Fitting a minibinder to a Pseudomonas alpha/beta hydrolase

A tryptophan stands out on the surface of our target, an alpha/beta hydrolase from Pseudomonas. Our 74-residue minibinder lays a loop against it, pairs a strand with the target's sheet and rests two helices nearby. Every structure and binding effect here is a model prediction, and experiments might tell a different story.

The target sequence: MGGVVAMLYARRYRDQVASITSVEGNFSLKDAFWSSSVAKMSAQETEALLADYRANPKAWMERAGVASSQQRLEVAMARLAHQPSSTVQAMARSVLVETVGDDYHDALKAVFSSIPVHLLAGERSRAEWDVPDWAIAQSASVTIMREVGHLMMLEQPQAFAQEIAQTLNQV

The starting binder: MTFKSVEEMIDEIEKLKKEGKKIVVPGPNLPGAPDVAILKATKKKLKNEKLAKKVLKVFEKMSELDAFAVLDID

In silico complex, binder last:
């Protein structure tokens, strides 16, 4: 979701953005699988999904390949309680609407041609990230963090912060 | 804070930037799709250790982060 918002913000307010670092941000509906699944749910089904995650936050972390620790478990529990199911569902549907058409792909190409875009992926999750060849070619940098998946900010927060800081200084 | 659309999040970022906010972290938690993007508002180069500490502080509060942060430092 963050990748979609960042790209569309930069498309509209190009003069306000010096660069973007995309951390496995969506290029297509293929990348938005979880959002597509939630968008098809009823309100009751979305609430039940979140209740299930909140009842077993260790299993939620395990789906992302994150080994549990006391600190990670506390962060996961707080994250899973952060938003009501109605907000989660509304945002999943909005992401789907924004990414389904050719307008989104045109916006991505316009942003990549006008400002530096840095791509950051986890080694375990890179293969599932549908990054088109043109985006790799036009990116300002591509970084693969070793031994992390999609939740790389939870697995290695210091290494993640250092990689982000490095991209923020590349213009 | 809750949002109902990507458009509302875009409008909130613009509002906060116009108010002079230096770090903006809008958005809901999508527990199954936590992709992130960092918007840099300034072209100014910043000290890496200071940036890394700011980024760490943002992501330490992952319960309040869904998707991205905006850094507009100096």
């Amino acid at each position: 979701m963050g990748g979609v918002v960042a790209m569309l913000y930069a498309r509209r307010y190009r003069d306000q953005v010096a660069s973007i670092t995309s951390v496995e941000g969506n290029f297509s509906l293929k990348d938005a699988f979880w959002s597509s699944s939630v968008a098809k749910m009823s309100a009751q089904e979305t609430e039940a999904l979140l209740a299930d995650y909140r009842a077993n936050p260790k299993a939620w972390m395990e789906r992302a390949g994150v080994a549990s620790s006391q600190q990670r478990l506390e962060v996961a529990m707080a994250r899973l309680a952060h938003q009501p199911s109605s907000t989660v569902q509304a945002m999943a549907r909005s992401v789907l609407v924004e990414t389904v058409g050719d307008d989104y792909h045109d916006a991505l190409k316009a942003v990549f041609s006008s400002i530096p875009v840095h791509l950051l992926a986890g080694e375990r999750s890179r293969a599932e990230w549908d990054v088109p060849d043109w985006a790799i070619a036009q990116s300002a940098s591509v970084t693969i963090m070793r031994e992390v998946g999609h939740l790389m900010m939870l697995e290695q927060p210091q290494a993640f912060a250092q990689e982000i800081a490095q991209t923020l200084n590349q213009v | 804070m809750t949002f109902k659309s990507v458009e509302e999040m875009i409008d909130e970022i613009e509002k906060l930037k116009k108010e002079g906010k230096k770090i903006v972290v809008p958005g809901p938690n999508l527990p199954g799709a936590p992709d992130v993007a960092i918007l840099k508002a300034t072209k100014k180069k910043l000290k890496n250790e200071k940036l890394a500490k700011k980024v760490l502080k943002v992501f330490e509060k992952m319960s309040e982060l869904d998707a991205f942060a905006v850094l507009d430092i100096d």

We compare each trial with the incumbent, the best design so far. The first is I13V, in the binder's first helix, where isoleucine rests on target Tyr9. Affinity is expected to stay about the same, and the incumbent remains. Valine still reaches Tyr9, so the extra carbon seems dispensable.

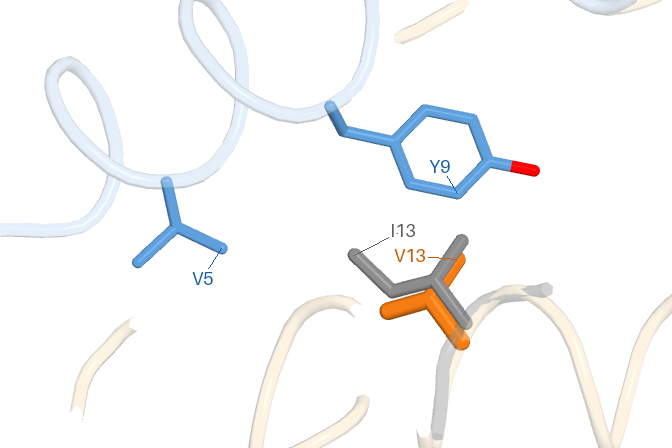
I13V beside target Val5 and Tyr9, with the old side chain gray, the new one orange and target residues blue. Dashes in these pictures mark polar contacts in a single prediction; some don't hold up in repeat predictions, and the text doesn't count them.

Next, P28K replaces a first-strand proline touching target Met1, Gln83, Thr87 and Met91. Predicted affinity hardly moves, so proline stays. The pose shifts: lysine only grazes target His82, while the binder's first helix gains contacts that may compensate.

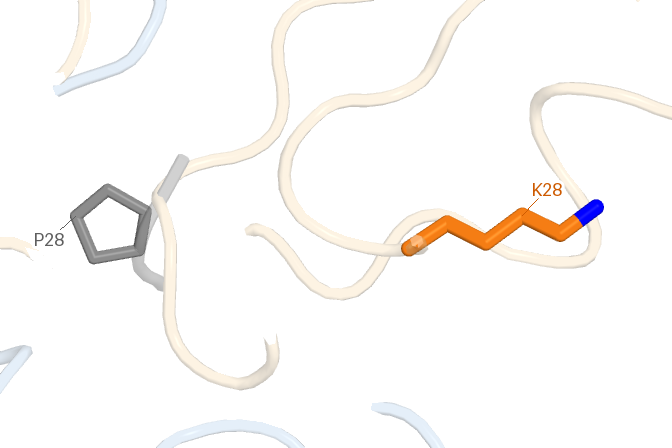
P28K, with the old binder laid onto the new pose and no target residue near enough to draw.

L46E changes a loop leucine whose backbone hydrogen-bonds to target Asn169. The substitution is expected to enhance affinity, and we keep it. Glutamate makes the same bond, so the local contacts don't explain the gain, though elsewhere binder Lys17 acquires a hydrogen bond to target Gln16.

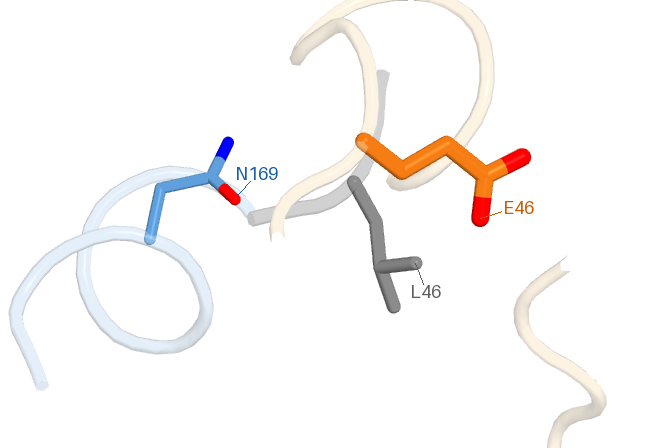
L46E beside target Asn169.

Now take I13K with L30G. Binder Ile13 touches target Tyr9, and the loop's Leu30 nestles among target Met1, Trp34 (our tryptophan), Val88 and Met91. The pair is expected to reduce affinity. Lysine retains the Tyr9 contact, but glycine scarcely reaches Trp34. Lost hydrophobic packing is a plausible cause, although neither substitution is tested alone.

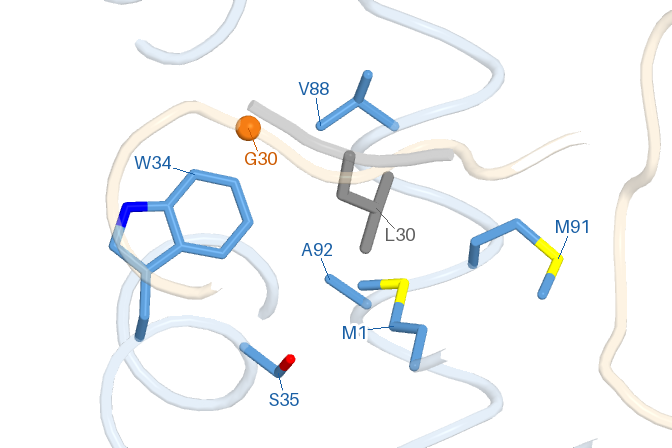
L30G among target Met1, Trp34, Val88 and Met91.

D35W and A52G come together. The loop aspartate hydrogen-bonds to the backbone of target Met1, Gly2 and Gly3; the alanine, in the second helix, touches target Gln162. Expected affinity falls. The new tryptophan merely rests on Met1, and glycine makes little contact. Aspartate suits the exposed backbone amides at the start of a helix, so losing it may contribute.

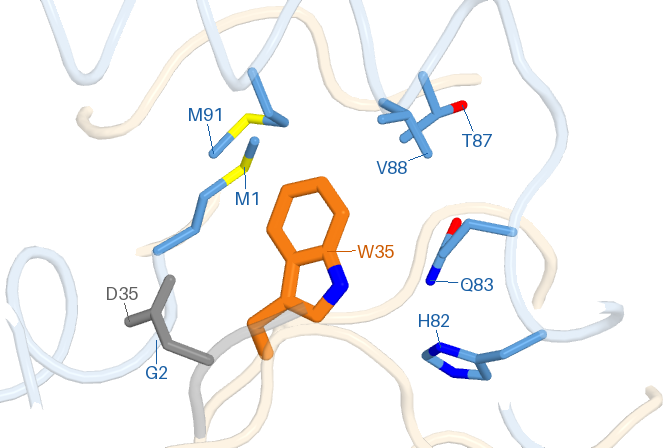
D35W near target Met1, Gly2 and Gln83, with the old binder laid onto the new pose.

The next trial combines K17T, L51M, V55Y and E64Q. The lysine bonds to target Gln16; along the second helix, leucine touches target Ala165 and Leu168, valine Ala161 and Ile164, and glutamate Arg79. Together they are expected to reduce affinity. Threonine bonds to target Tyr9, which loses its bond to binder Glu14. The new tyrosine covers target Ile164, Ala165 and Leu168, perhaps crowding out the methionine, which, like the glutamine, makes only slight contact.

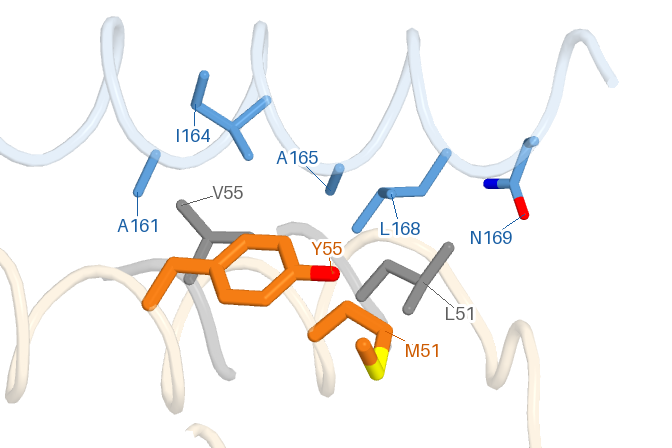
V55Y and L51M against target Ala161, Ile164, Ala165 and Leu168.

Consider P26V with G32F. The strand proline touches target Val5 and Ala6, and the loop glycine just brushes target Trp34. This pair is expected to enhance affinity and joins the incumbent. Valine keeps the Val5 contact, while phenylalanine meets target Trp34, Leu50 and Tyr53. Covering that hydrophobic patch probably helps, though valine may share the credit.

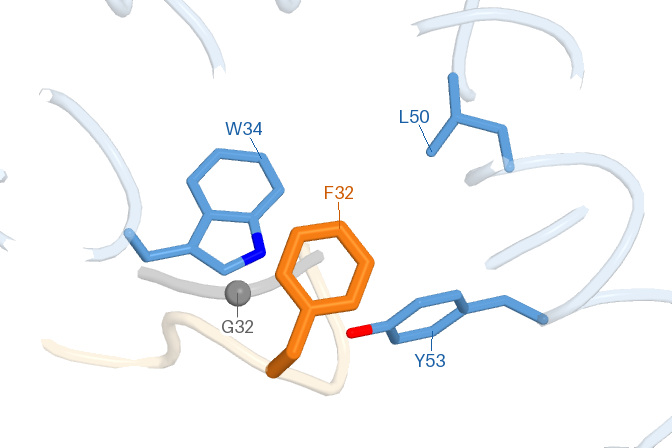
G32F with target Trp34, Leu50 and Tyr53.

K45L replaces a loop lysine lying against target Asn169. The prediction is reduced affinity. Leucine only skims target Leu168, and binder Glu46 loses its backbone bond to Asn169, suggesting that lysine helps position this loop.

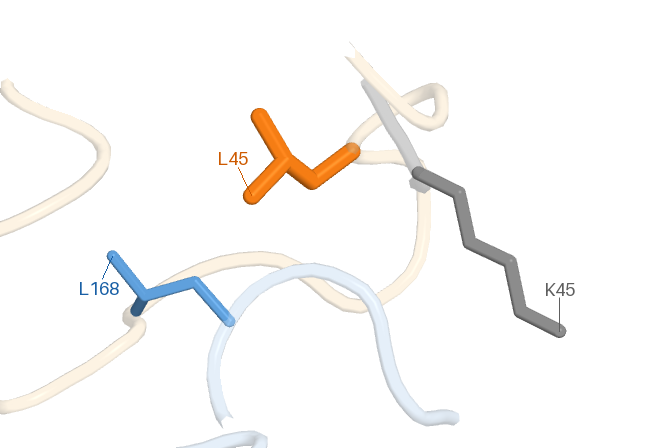
K45L near target Leu168, with the old binder laid onto the new pose.

Then come F32Y, E46L, L56Y and F59Y. Binder Phe32 occupies the tryptophan patch, Glu46 bonds to target Asn169, and the second helix's Leu56 and Phe59 touch target Pro157 and Phe160. The set is expected to reduce affinity. Both helix tyrosines add contacts and Leu46 keeps the backbone bond, but binder Tyr32 trades target Leu50 and Tyr53 for Met1 and Val88. That move may cost something, as may undoing L46E.

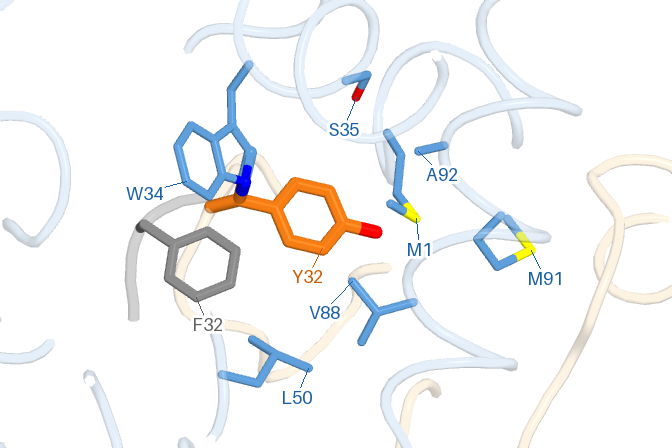
F32Y among target Met1, Trp34, Leu50 and Val88.

V6R is paired with K40L. The first-helix valine sits against target Val5, Ser94, Val95 and Glu98. The second-strand lysine pairs its backbone with target Ala18 and Ser19 and bonds to the backbone of Leu168. Here affinity is expected to drop sharply. Arginine adds contacts, including target Met1 and Val4; leucine preserves the pairing and reaches target Val171 but loses the Leu168 bond. A partly buried charge, a poorly fitting leucine or both could be responsible.

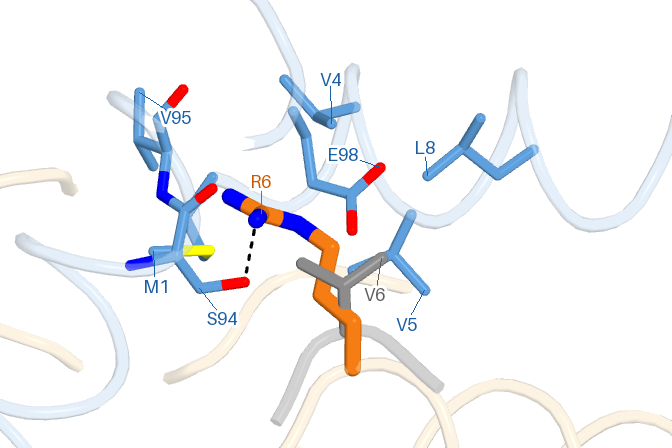
V6R among target Val4, Val5, Ser94, Val95 and Glu98.

We revisit I13V on the present incumbent, where isoleucine still touches target Tyr9. Expected affinity is essentially unchanged, and isoleucine stays. Valine again holds the contact, apparently just as well.

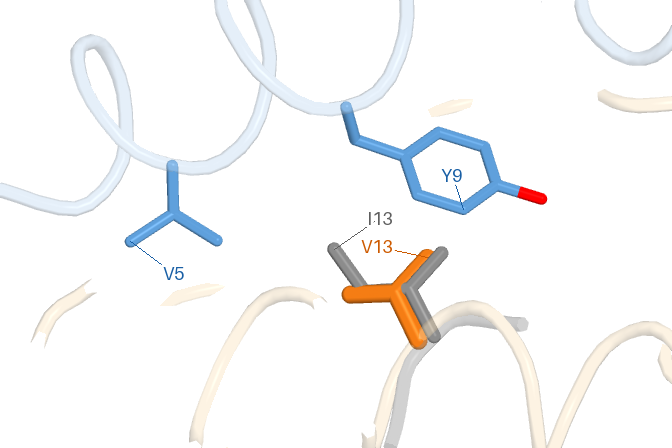
I13V beside target Val5 and Tyr9.

Now A33L accompanies K40L. The loop alanine has no consistent partner, while the lysine bonds to target Ala18, Ser19 and Leu168. These substitutions are expected to reduce affinity greatly. Binder Leu33 reaches target Trp34, but Leu40 again lacks the Leu168 bond, and its strand neighbors lose packing against target Thr21 and Tyr9. Two large losses cast suspicion on K40L without isolating it.

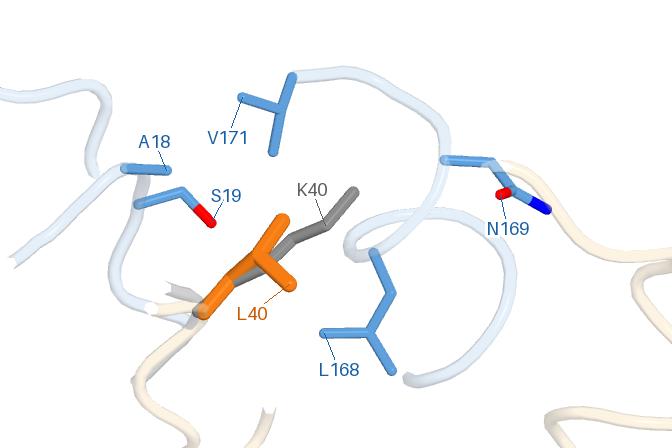
K40L near target Ala18, Ser19, Leu168 and Val171.

Next we have T2E, P34G, A41F and N48E. In the binder's loops, threonine touches target Thr87, proline touches His150, Leu151 and Met153, and alanine grazes Gln16, Val17 and Ala18. The second-helix asparagine bonds to target Asn169. The combination is expected to enhance affinity, and all four carry forward. Binder Glu2 now hydrogen-bonds to target Thr87, and the Gly34 backbone to target His150. Phe41 lies against target Tyr9 and Val17, and Glu48 against target Ala165 and Gln166. New bonds and aromatic packing could both contribute.

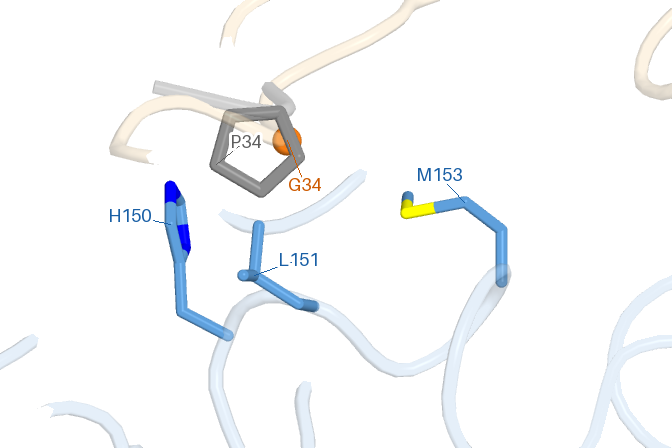
P34G beside target His150, Leu151 and Met153.

Another trial brings V6W, G27H, G34S and L65H. Binder Val6 sits by target Val5 and Val95, Gly27 brushes target Met1 and Gly2, Gly34 bonds to target His150, and Leu65 skims target His82. Reduced affinity is expected. Tryptophan spreads as far as target Leu8 and Thr99, serine adds a bond to His150, and binder His65 bonds through its backbone to target His82, while binder His27 finds no lasting partner. The added contacts don't explain the loss; crowding at binder position 6 is one possibility.

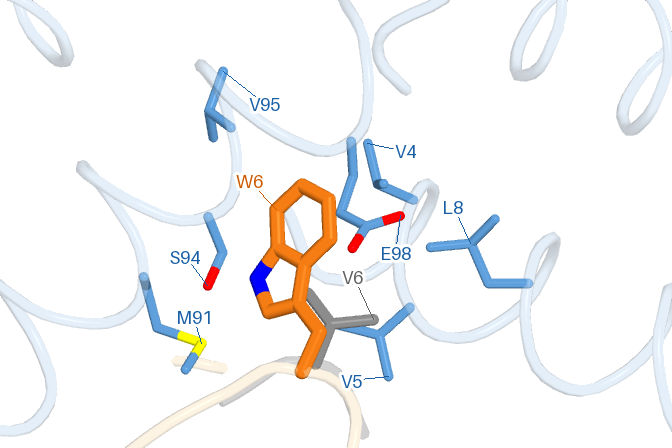
V6W among target Val5, Leu8, Met91 and Val95.

Now try I10W, V26L, F41M and S63V. The first-helix isoleucine touches target Leu8 and Tyr9, valine touches Gly2 and Val5, phenylalanine touches Tyr9 and Val17, and the second-helix serine lightly meets Val75, Ala78 and Arg79. This is expected to reduce affinity. Tryptophan reaches target Arg12, and the new leucine and valine add packing, but methionine makes little contact and binder Glu7 loses its salt bridge to Arg12. Those losses may outweigh the gains.

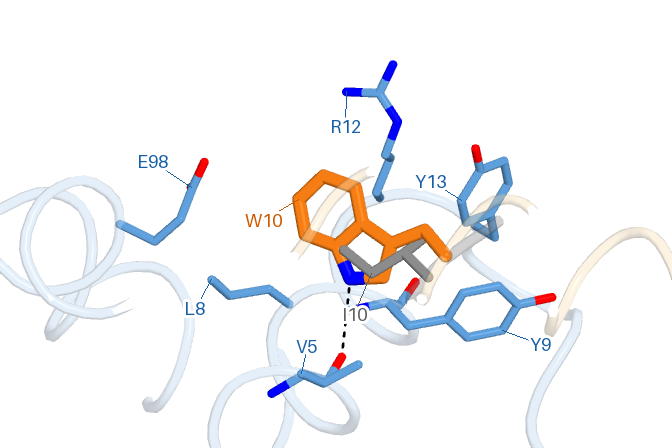
I10W near target Val5, Leu8, Tyr9 and Arg12.

K40M and A52S change the lysine bonded to target Leu168 and the alanine against target Gln162. Predicted affinity holds level, and the incumbent stands. Methionine keeps the strand pairing and packing but loses the Leu168 bond, while serine gains one to the Gln162 backbone. So the missing bond alone seems unlikely to explain the K40L trials. An unbranched chain may fit better, or serine may compensate.

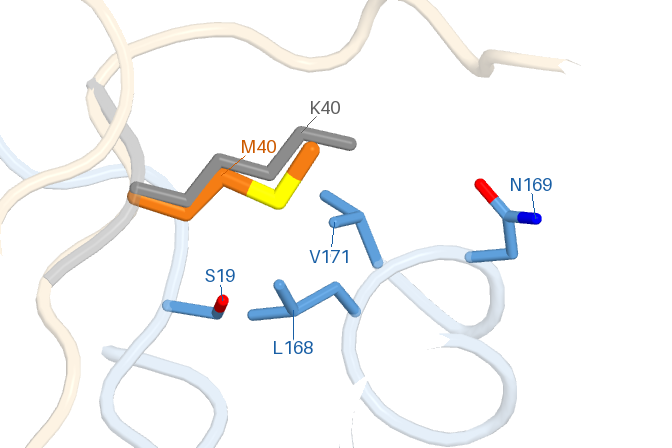
K40M beside target Ser19, Leu168 and Val171.

K43V alters a loop lysine in faint contact with target Ala18. It is expected to reduce affinity. Valine touches Ala18 just as faintly, so the local contacts offer no explanation.

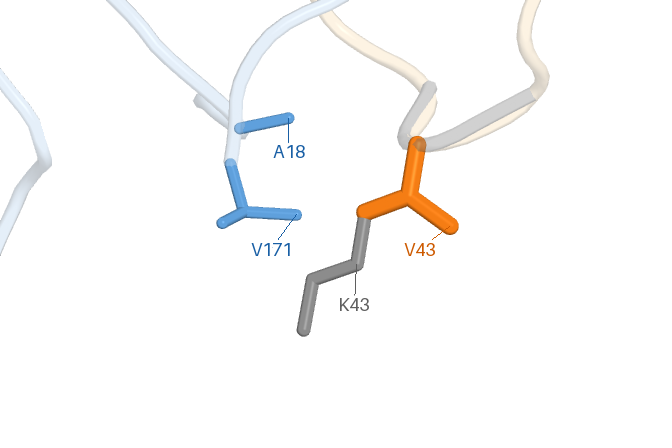
K43V near target Ala18 and Val171.

The best design overall therefore carries T2E, P26V, G32F, P34G, A41F, L46E and N48E. Together these are expected to enhance affinity greatly over the start, and the interface is predicted with confidence.

Its sequence: MEFKSVEEMIDEIEKLKKEGKKIVVVGPNLPFAGDVAILKFTKKKEKEEKLAKKVLKVFEKMSELDAFAVLDID

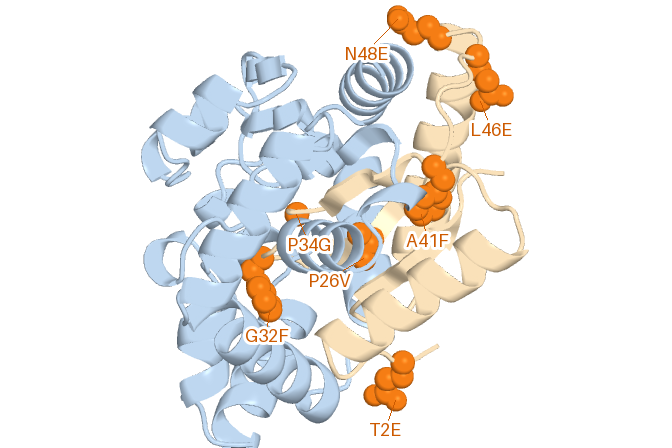
The final complex, target pale blue and binder pale orange, with side chains that differ from the start as orange spheres.

So what does this target want? The predictions favor a binder strand, Val36 through Lys40, paired with the target's sheet, and hydrophobic helix faces: binder Val6 and Ile10 around target Val5 and Tyr9, and binder Leu51, Val55 and Phe59 along target Phe160 to Leu168. They favor hydrophobic cover for target Trp34 from binder Leu30 and Phe32, and aspartate at binder position 35 against the target's amino-terminal backbone. Glutamate at binder position 46 is favored on its own, while Glu2, Gly34, Phe41 and Glu48 are favored as a group.

Binder position 13 tolerates isoleucine or valine, and position 40 seems to suit a long, unbranched chain. The predictions argue against leucine at 45 and valine at 43. Less certainly, because these came with other substitutions, they also disfavor leucine at 40, glycine at 30, tyrosine at 32 and much bulkier residues at 6, 10, 35 and 55, even where the bulk adds contacts.